# Antibody Fv substitutions against an HPt domain-containing protein

The target is an HPt domain-containing protein from Bacteroidota.

Target sequence: MDELANNNNTPVPDISYLKEMVGDDKETIKEIILLFLEQAPLRMKALKESVQSDDHTKLKTISHSLITELTTVGILSVINDLKRINTASKDMDDLTETVDKIIKAINDGMQGLKTLI

Starting Fv, numbered sequentially along each chain: VH: DVQLQESGPSLVKPSQTLSLTCSVTGDVNKDDIWSWIRKFPGNRLEYMGYVKSKDRTYYNPSLKSRISITRDTSKNQYYLDLNSVTTEDTATYYCANQARLYWGQGTLVTVSA VL: DIVLTQSPATLSVTPGNSVSLSCRASQSVGIFLHWYQQKSHESPRLLIKFATRLASGIPSRFSGSGSGTDFTLSINSVETEDFGMYFCQQFYKGIQTFGGGTKLEIK

The predicted pose of the binder on its target:
Amino acid sequence: MDELANNNNTPVPDISYLKEMVGDDKETIKEIILLFLEQAPLRMKALKESVQSDDHTKLKTISHSLITELTTVGILSVINDLKRINTASKDMDDLTETVDKIIKAINDGMQGLKTLI
Amino acid sequence: DVQLQESGPSLVKPSQTLSLTCSVTGDVNKDDIWSWIRKFPGNRLEYMGYVKSKDRTYYNPSLKSRISITRDTSKNQYYLDLNSVTTEDTATYYCANQARLYWGQGTLVTVSA
Amino acid sequence: DIVLTQSPATLSVTPGNSVSLSCRASQSVGIFLHWYQQKSHESPRLLIKFATRLASGIPSRFSGSGSGTDFTLSINSVETEDFGMYFCQQFYKGIQTFGGGTKLEIK
Repeated sequence: MDELANNNNTPVPDISYLKEMVGDDKETIKEIILLFLEQAPLRMKALKESVQSDDHTKLKTISHSLITELTTVGILSVINDLKRINTASKDMDDLTETVDKIIKAINDGMQGLKTLI
Repeated sequence: DVQLQESGPSLVKPSQTLSLTCSVTGDVNKDDIWSWIRKFPGNRLEYMGYVKSKDRTYYNPSLKSRISITRDTSKNQYYLDLNSVTTEDTATYYCANQARLYWGQGTLVTVSA
Repeated sequence: DIVLTQSPATLSVTPGNSVSLSCRASQSVGIFLHWYQQKSHESPRLLIKFATRLASGIPSRFSGSGSGTDFTLSINSVETEDFGMYFCQQFYKGIQTFGGGTKLEIK
């Protein structure tokens, strides 16, 4: 019951950081959001594949990029999870679960961002 | 499109204030962010700061005690004041529209005794 | 400050050949990296915005790639009007910074 209500009202990410950088120029904001929406599926796929192949070099690289990209568009709930992967993925007992959480947060954020364009 | 034109003195003495004007024509949006950048001899570029709506500003920390960027939107003019200049402030000064990435022609300012 | 390191400092090329110019950031800038061309006595001309987007009026022989810390500007089949300076600029966090430039010159 509560899950259905939450699922229908995915919060729109807070793009205040983006507006600070480019002002209220709607076309530039839209351009940046569209670029993120284009790139995010590739990041999520690479992240899953890196867990499956136990490739901690790729996990470090992908998590580093995602921290910046998610901060830009205001998907902030999993930034600390990404920092853990970036610095210590070899030591994580919960690596797969954490990656699944990150992917869900990115997908939810993408739906919210689509309403801004 | 917009067009930006810098104007002001080409020679300033040390310890004086360098004052430049950016005049903007064309499709001007008062809510845009207007910035100043300078290029030193040797081609090094330095971002100086901006002014935007409600006269909000952001300044390069290396310049913060000496710089003031202001505007007069009724004239579509944007101003740079740089206090207490030294010969190290010799550069070509550009104004720019930050979001749309348009630059002015630039104006060379020499600081010399 | 985020330091942008461009390499090589000078790149000599025969017209018709292709080149790649590198810009490396000291920390991630995401997609907030722009490429400019500056010819002698001219203002900077925007080529690529947000790492990969070709700016209006720029020929399709120019392209940009990369994100995060490693960025490349590519020019397919260099033409004589392409010679000049090329700069990268980051616009992600704190004070904006510029690379030191790559001079593209005729071989």

Every structure and binding outcome described here is computed rather than measured.

## VL Phe32→His

VL Phe32, in CDR-L1, rests against target Ile32 and Thr72. With histidine in its place, predicted binding is much weaker, and the starting design is retained. The mutant cannot be placed reliably on the target, so its contacts are unknown. A smaller, more polar ring is probably a poor match for this largely nonpolar patch.

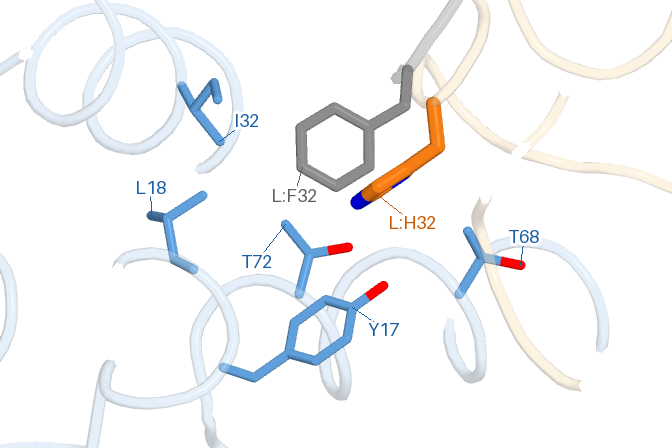
VL Phe32→His near target Tyr17, Ile32, Thr68 and Thr72, with the old side chain in gray, the new one in orange and target residues in blue. In every panel, a dashed line is a polar contact in that particular model; some don't hold up in repeat predictions, and the text doesn't count them.

## VL Phe50→Ile

In CDR-L2, VL Phe50 lies across Glu31, Ile32 and Leu35 of a target helix. Isoleucine makes predicted binding far weaker, so phenylalanine stays. No dependable bound arrangement emerges. Hydrophobicity alone seems insufficient here, perhaps because a short, branched side chain cannot cover the helix as a flat ring does.

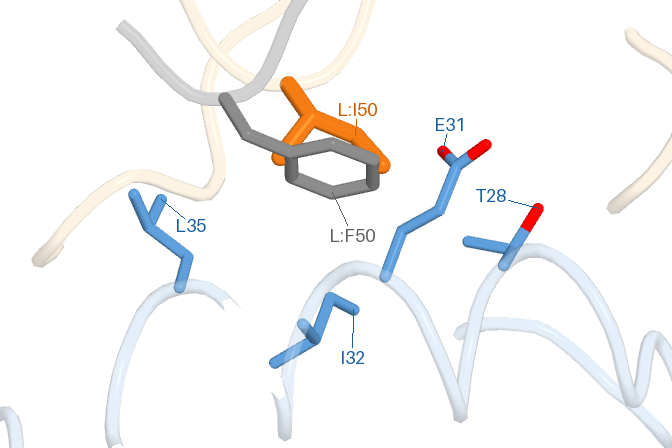
VL Phe50→Ile beside target Thr28, Glu31, Ile32 and Leu35.

## VH Arg100→Leu

VH Arg100, in CDR-H3, only grazes target Asp25. Predicted binding is much weaker for the leucine mutant, which is set aside. Its position on the target is uncertain. So slight a contact hardly explains the size of the loss, although arginine may attract the acidic target loop without needing to pack tightly.

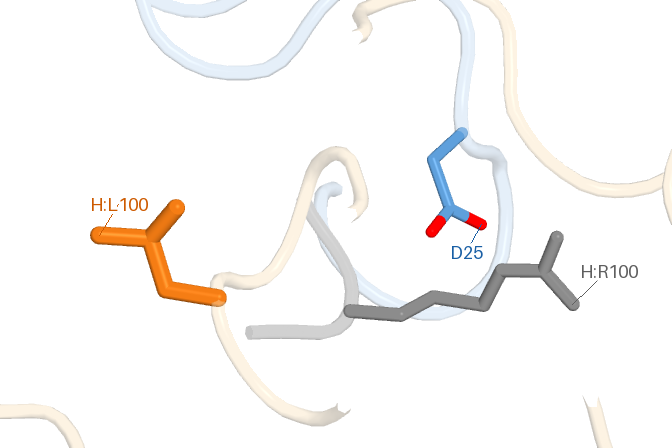
VL and VH are shown in the earlier design's pose, with the VH Arg100→Leu mutant overlaid near target Asp25.

## VL Gly94→Arg

VL Gly94, in CDR-L3, has no consistent contact with the target. Arginine gives stronger predicted binding, and this mutant becomes the best design so far. The new side chain lies against target Glu20 and Met21 and forms a salt bridge with Glu20. The gain likely comes from reaching a negative charge that glycine, with no side chain, cannot engage.

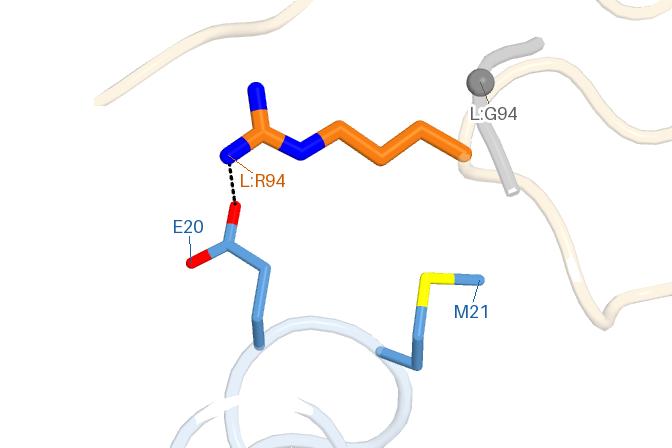
VL Gly94→Arg with target Glu20 and Met21.

## VL Phe50→Glu

This substitution puts an acid in place of the VL ring that covers target Glu31, Ile32 and Leu35. Predicted binding is far weaker than for the best design so far, and Phe50 is kept. The complex is too uncertain to read contacts from. Glutamate plausibly gives up the ring's nonpolar packing while bringing a like charge close to target Glu31.

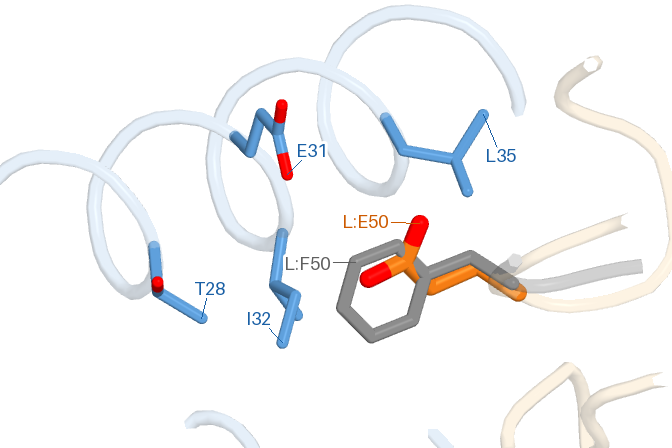
VL Phe50→Glu beside target Thr28, Glu31, Ile32 and Leu35.

## VH Ala99→Leu

VH Ala99, in CDR-H3, sits against target Val22 and Asp25. Leucine weakens predicted binding and is not carried forward. It still touches Val22 but trades Asp25 for target Thr28, while VL Lys49 stops packing against target Glu31. The extra bulk may nudge the two proteins out of their preferred fit.

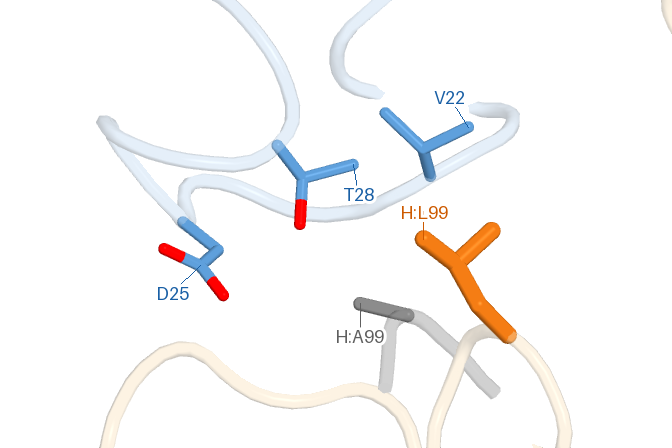
VH Ala99→Leu with target Val22, Asp25 and Thr28.

## VL Ile31→Tyr

VL Ile31, in CDR-L1, touches target Leu35. Predicted binding is stronger with tyrosine, which joins VL Arg94 in the best design so far. Tyrosine keeps the Leu35 contact and extends to target Gln39 and Glu69. Elsewhere, VH Ala99 now meets target Thr28. A long ring with a polar tip probably suits this boundary between nonpolar and polar surface.

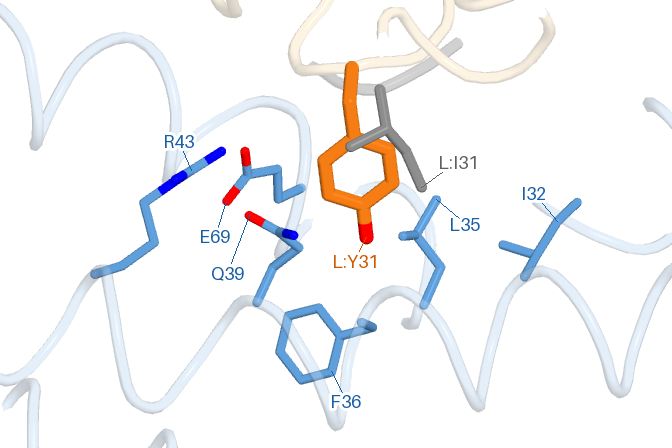
VL Ile31→Tyr among target residues including Leu35, Phe36, Gln39 and Glu69.

## VH Ile33→Leu

VH Ile33, in CDR-H1, contacts target Val22 and Gly23, where a helix gives way to a loop. Switching to leucine strengthens predicted binding, and the substitution is added to the best design so far. Leucine touches the same residues, so the contacts do not explain the gain. Moving the branch point away from the backbone may allow a more comfortable fit.

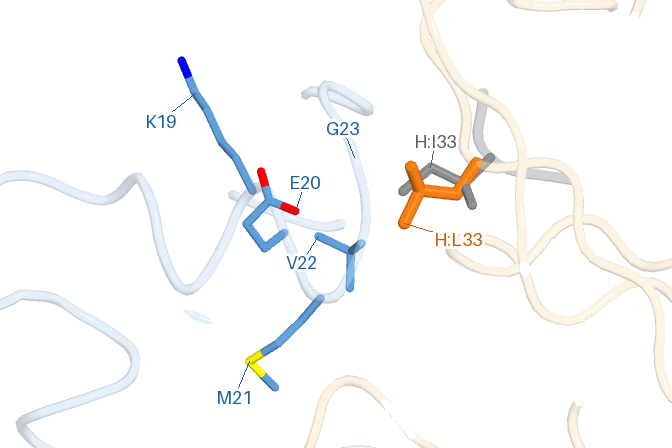
VH Ile33→Leu along the target stretch from Lys19 to Gly23.

## VH Ala99→Pro

In the best design so far, VH Ala99 nestles among target Val22, Asp25 and Thr28. The proline mutant has much weaker predicted binding and is dropped. Proline retains Val22 and Thr28 but loses Asp25. VH Asp31 gains a contact with target Asp24, but VH Gln98 loses its hydrogen bond to the backbone of target Met21. Proline's constrained backbone may reshape CDR-H3.

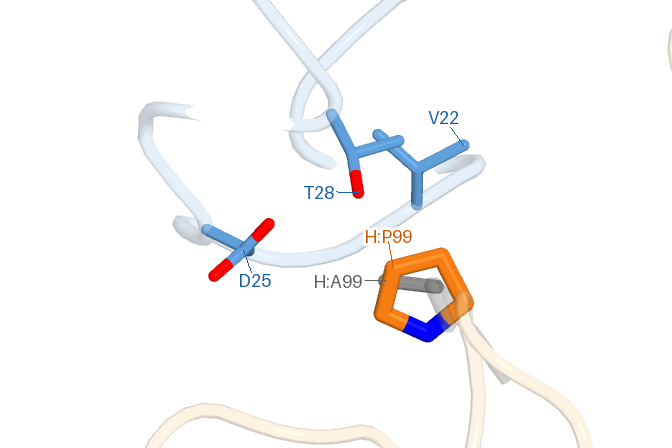
VH Ala99→Pro with target Val22, Asp25 and Thr28.

## VL Phe32→Tyr

VL Phe32 now lies against target Met21 and Thr72. Predicted binding is essentially unchanged with tyrosine, and phenylalanine remains. Tyrosine preserves both contacts and adds a hydrogen bond to Thr72. That bond may only repay the cost of taking the hydroxyl out of water. Together with the histidine mutant, this suggests that the six-membered ring is what matters.

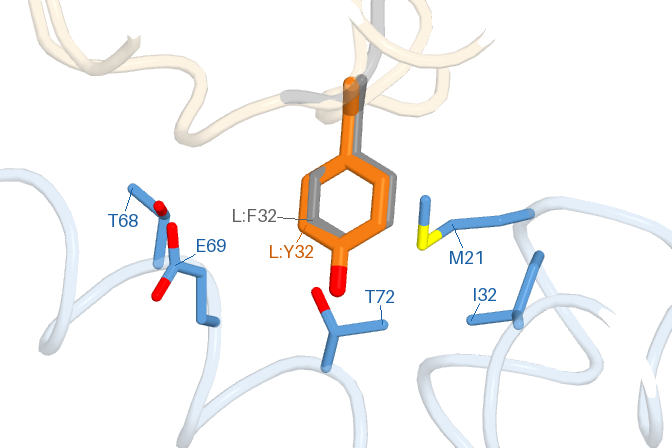
VL Phe32→Tyr near target Met21, Ile32, Thr68, Glu69 and Thr72.

## VH Ser53→Thr

VH Ser53, in CDR-H2, makes no lasting contact with the target. Threonine leaves predicted binding about the same and is not adopted. It brushes target Asp24, and VL Ser28 gains a hydrogen bond to the backbone of target His64. The position is probably too peripheral for an added methyl group to count.

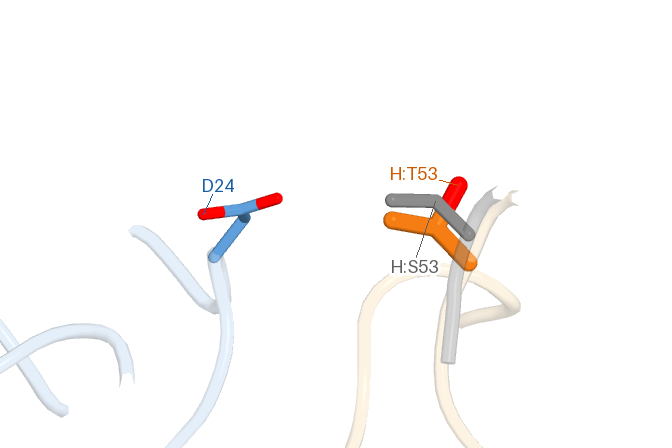
VH Ser53→Thr next to target Asp24.

## VH Ala99→Trp

Here tryptophan replaces the VH alanine that meets target Val22, Asp25 and Thr28. The result is far weaker predicted binding, so alanine stays. Tryptophan touches only Val22. VH Leu33 also loses target Gly23, and VH Gln98 loses its bond to the target Met21 backbone. New hydrogen bonds from VL Ser28 to target His64 and Thr68 do not compensate. The large ring likely wedges VH away from the target.

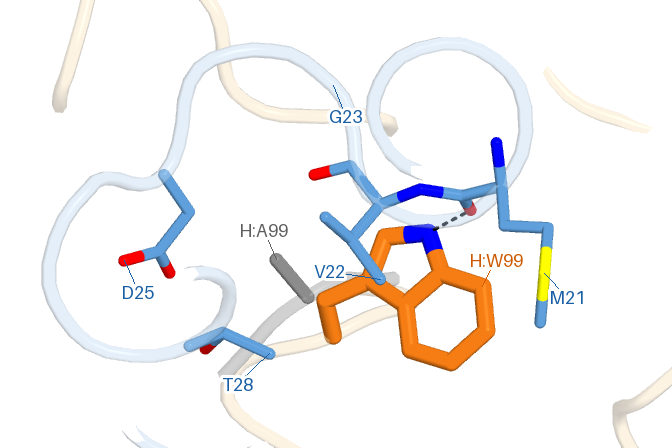
VH Ala99→Trp with target Met21, Val22, Gly23, Asp25 and Thr28.

## VH Leu33→Trp

VH Leu33 covers target Val22 and Gly23. With tryptophan, predicted binding becomes much weaker, and leucine is retained. The ring spreads over target Glu20 through Gly23, and VL Ser28 and VL Arg53 gain contacts, but VH Ala99 comes off target Val22. Touching more surface does not guarantee a better fit: the ring may crowd its neighbors at this helix end.

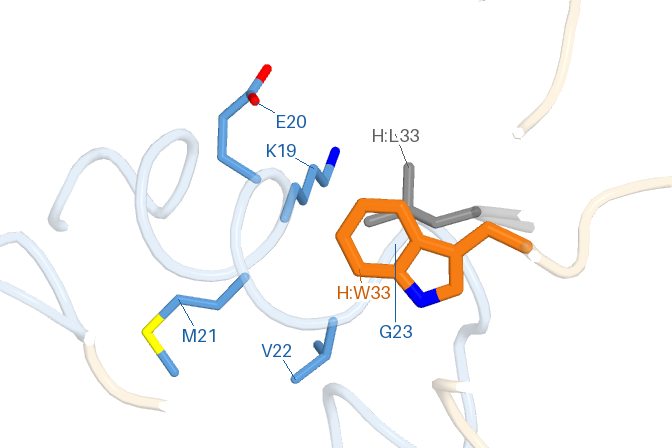
VH Leu33→Trp along the target stretch from Lys19 to Gly23.

## VL Tyr31→Asn

VL Tyr31 spans target Leu35, Gln39 and Glu69. Asparagine sharply weakens predicted binding, so the best design so far keeps tyrosine. Asparagine hydrogen-bonds to Gln39 but provides none of the ring's packing, and neighboring VL Phe32 loses target Met21. Covering this surface appears to be worth more than a polar bond to it.

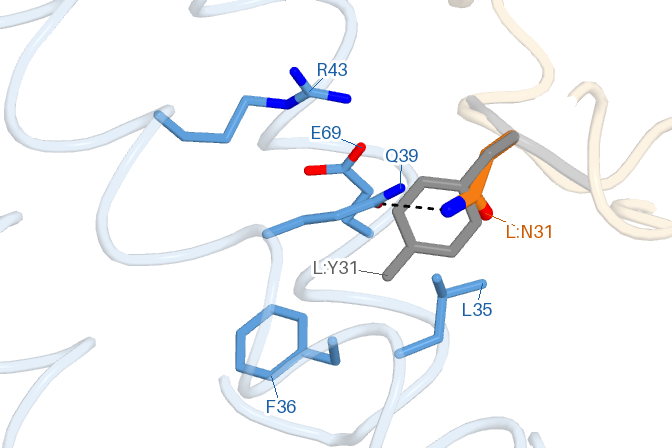
VL Tyr31→Asn among target Leu35, Phe36, Gln39, Arg43 and Glu69.

## VH Gln98→Phe

VH Gln98, in CDR-H3, hydrogen-bonds to the backbone of target Met21. Predicted binding holds roughly level with phenylalanine, and glutamine stays. The ring instead leans on target Val22 and Thr28. VH Asn29 and VH Asp31 gain contacts with the target's Asp24–Asp25 loop, and VH Asp32 no longer sits near the like charge of Asp25. However, VH Ala99 loses target Val22 and Asp25, so gains and losses may simply cancel.

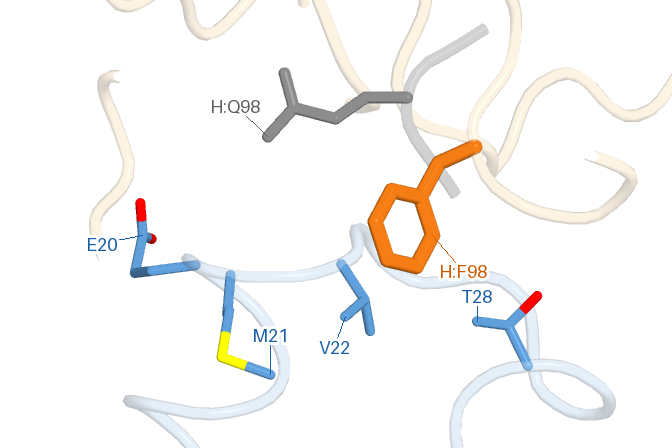
VH Gln98→Phe near target Glu20, Met21, Val22 and Thr28.

## VH Arg100→Asn

In the best design so far, VH Arg100 rests against target Asp25. Predicted binding is weaker with asparagine, which is not kept. The shorter side chain makes no stable target contact. VH Ala99 also loses target Asp25 and VL Phe32 loses target Met21, although VL Ser28 gains a hydrogen bond to target Thr68. As with leucine, the likely cause is the loss of reach and positive charge beside an acidic loop.

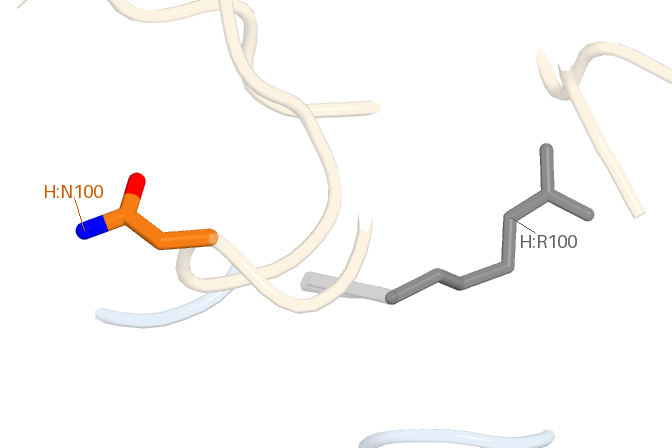
VH Arg100→Asn, with the earlier binder overlaid on the new pose and no target residue near enough to draw.

## The final design: VH Ile33→Leu, VL Ile31→Tyr and VL Gly94→Arg

The best design overall combines these three substitutions. Its predicted binding is much stronger than that of the starting Fv, and its interface is modelled with confidence.

Final sequence: VH: DVQLQESGPSLVKPSQTLSLTCSVTGDVNKDDLWSWIRKFPGNRLEYMGYVKSKDRTYYNPSLKSRISITRDTSKNQYYLDLNSVTTEDTATYYCANQARLYWGQGTLVTVSA VL: DIVLTQSPATLSVTPGNSVSLSCRASQSVGYFLHWYQQKSHESPRLLIKFATRLASGIPSRFSGSGSGTDFTLSINSVETEDFGMYFCQQFYKRIQTFGGGTKLEIK

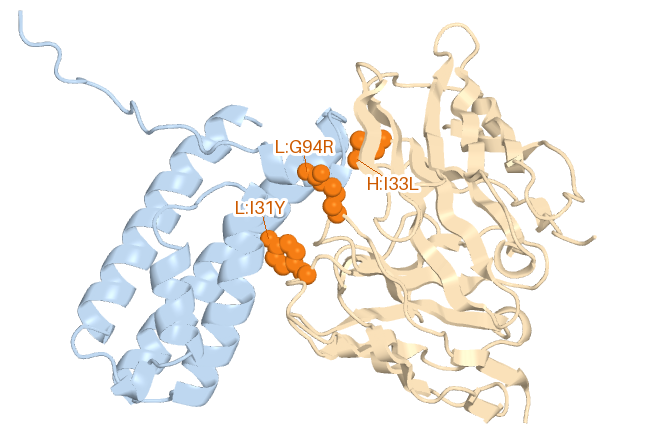
The final complex, with the target in pale blue, the binder in pale orange and the side chains that differ from the start as orange spheres.

## What this target wants from a binder

The predictions favor aromatic VL side chains over the target's helices. VL Tyr31 covers target Leu35, Gln39 and Glu69, while VL Phe50 covers target Glu31, Ile32 and Leu35. Either phenylalanine or tyrosine serves at VL position 32, against target Met21 and Thr72. VL Phe91 on target Met21 and VL Tyr92 on target Tyr17 and Thr68 complete this surface, though neither is tested by substitution.

Positive charges are favored beside the target's acidic residues: VL Arg94 at target Glu20 and VH Arg100 at target Asp25. VL Lys49 and VL Arg53, also untested, form modelled salt bridges with target Glu31.

Around target Val22 and Gly23, the predictions favor a close fit over added bulk, with leucine at VH position 33 and alanine at VH position 99. VH position 98 is more tolerant, accepting either glutamine's hydrogen bond or phenylalanine's packing.

The predictions argue against tryptophan at VH position 33, larger residues or proline at VH position 99, and shorter, neutral replacements for VH Arg100. They also disfavor exchanging the rings at VL positions 31, 32 and 50 for smaller side chains, including an acid beside target Glu31.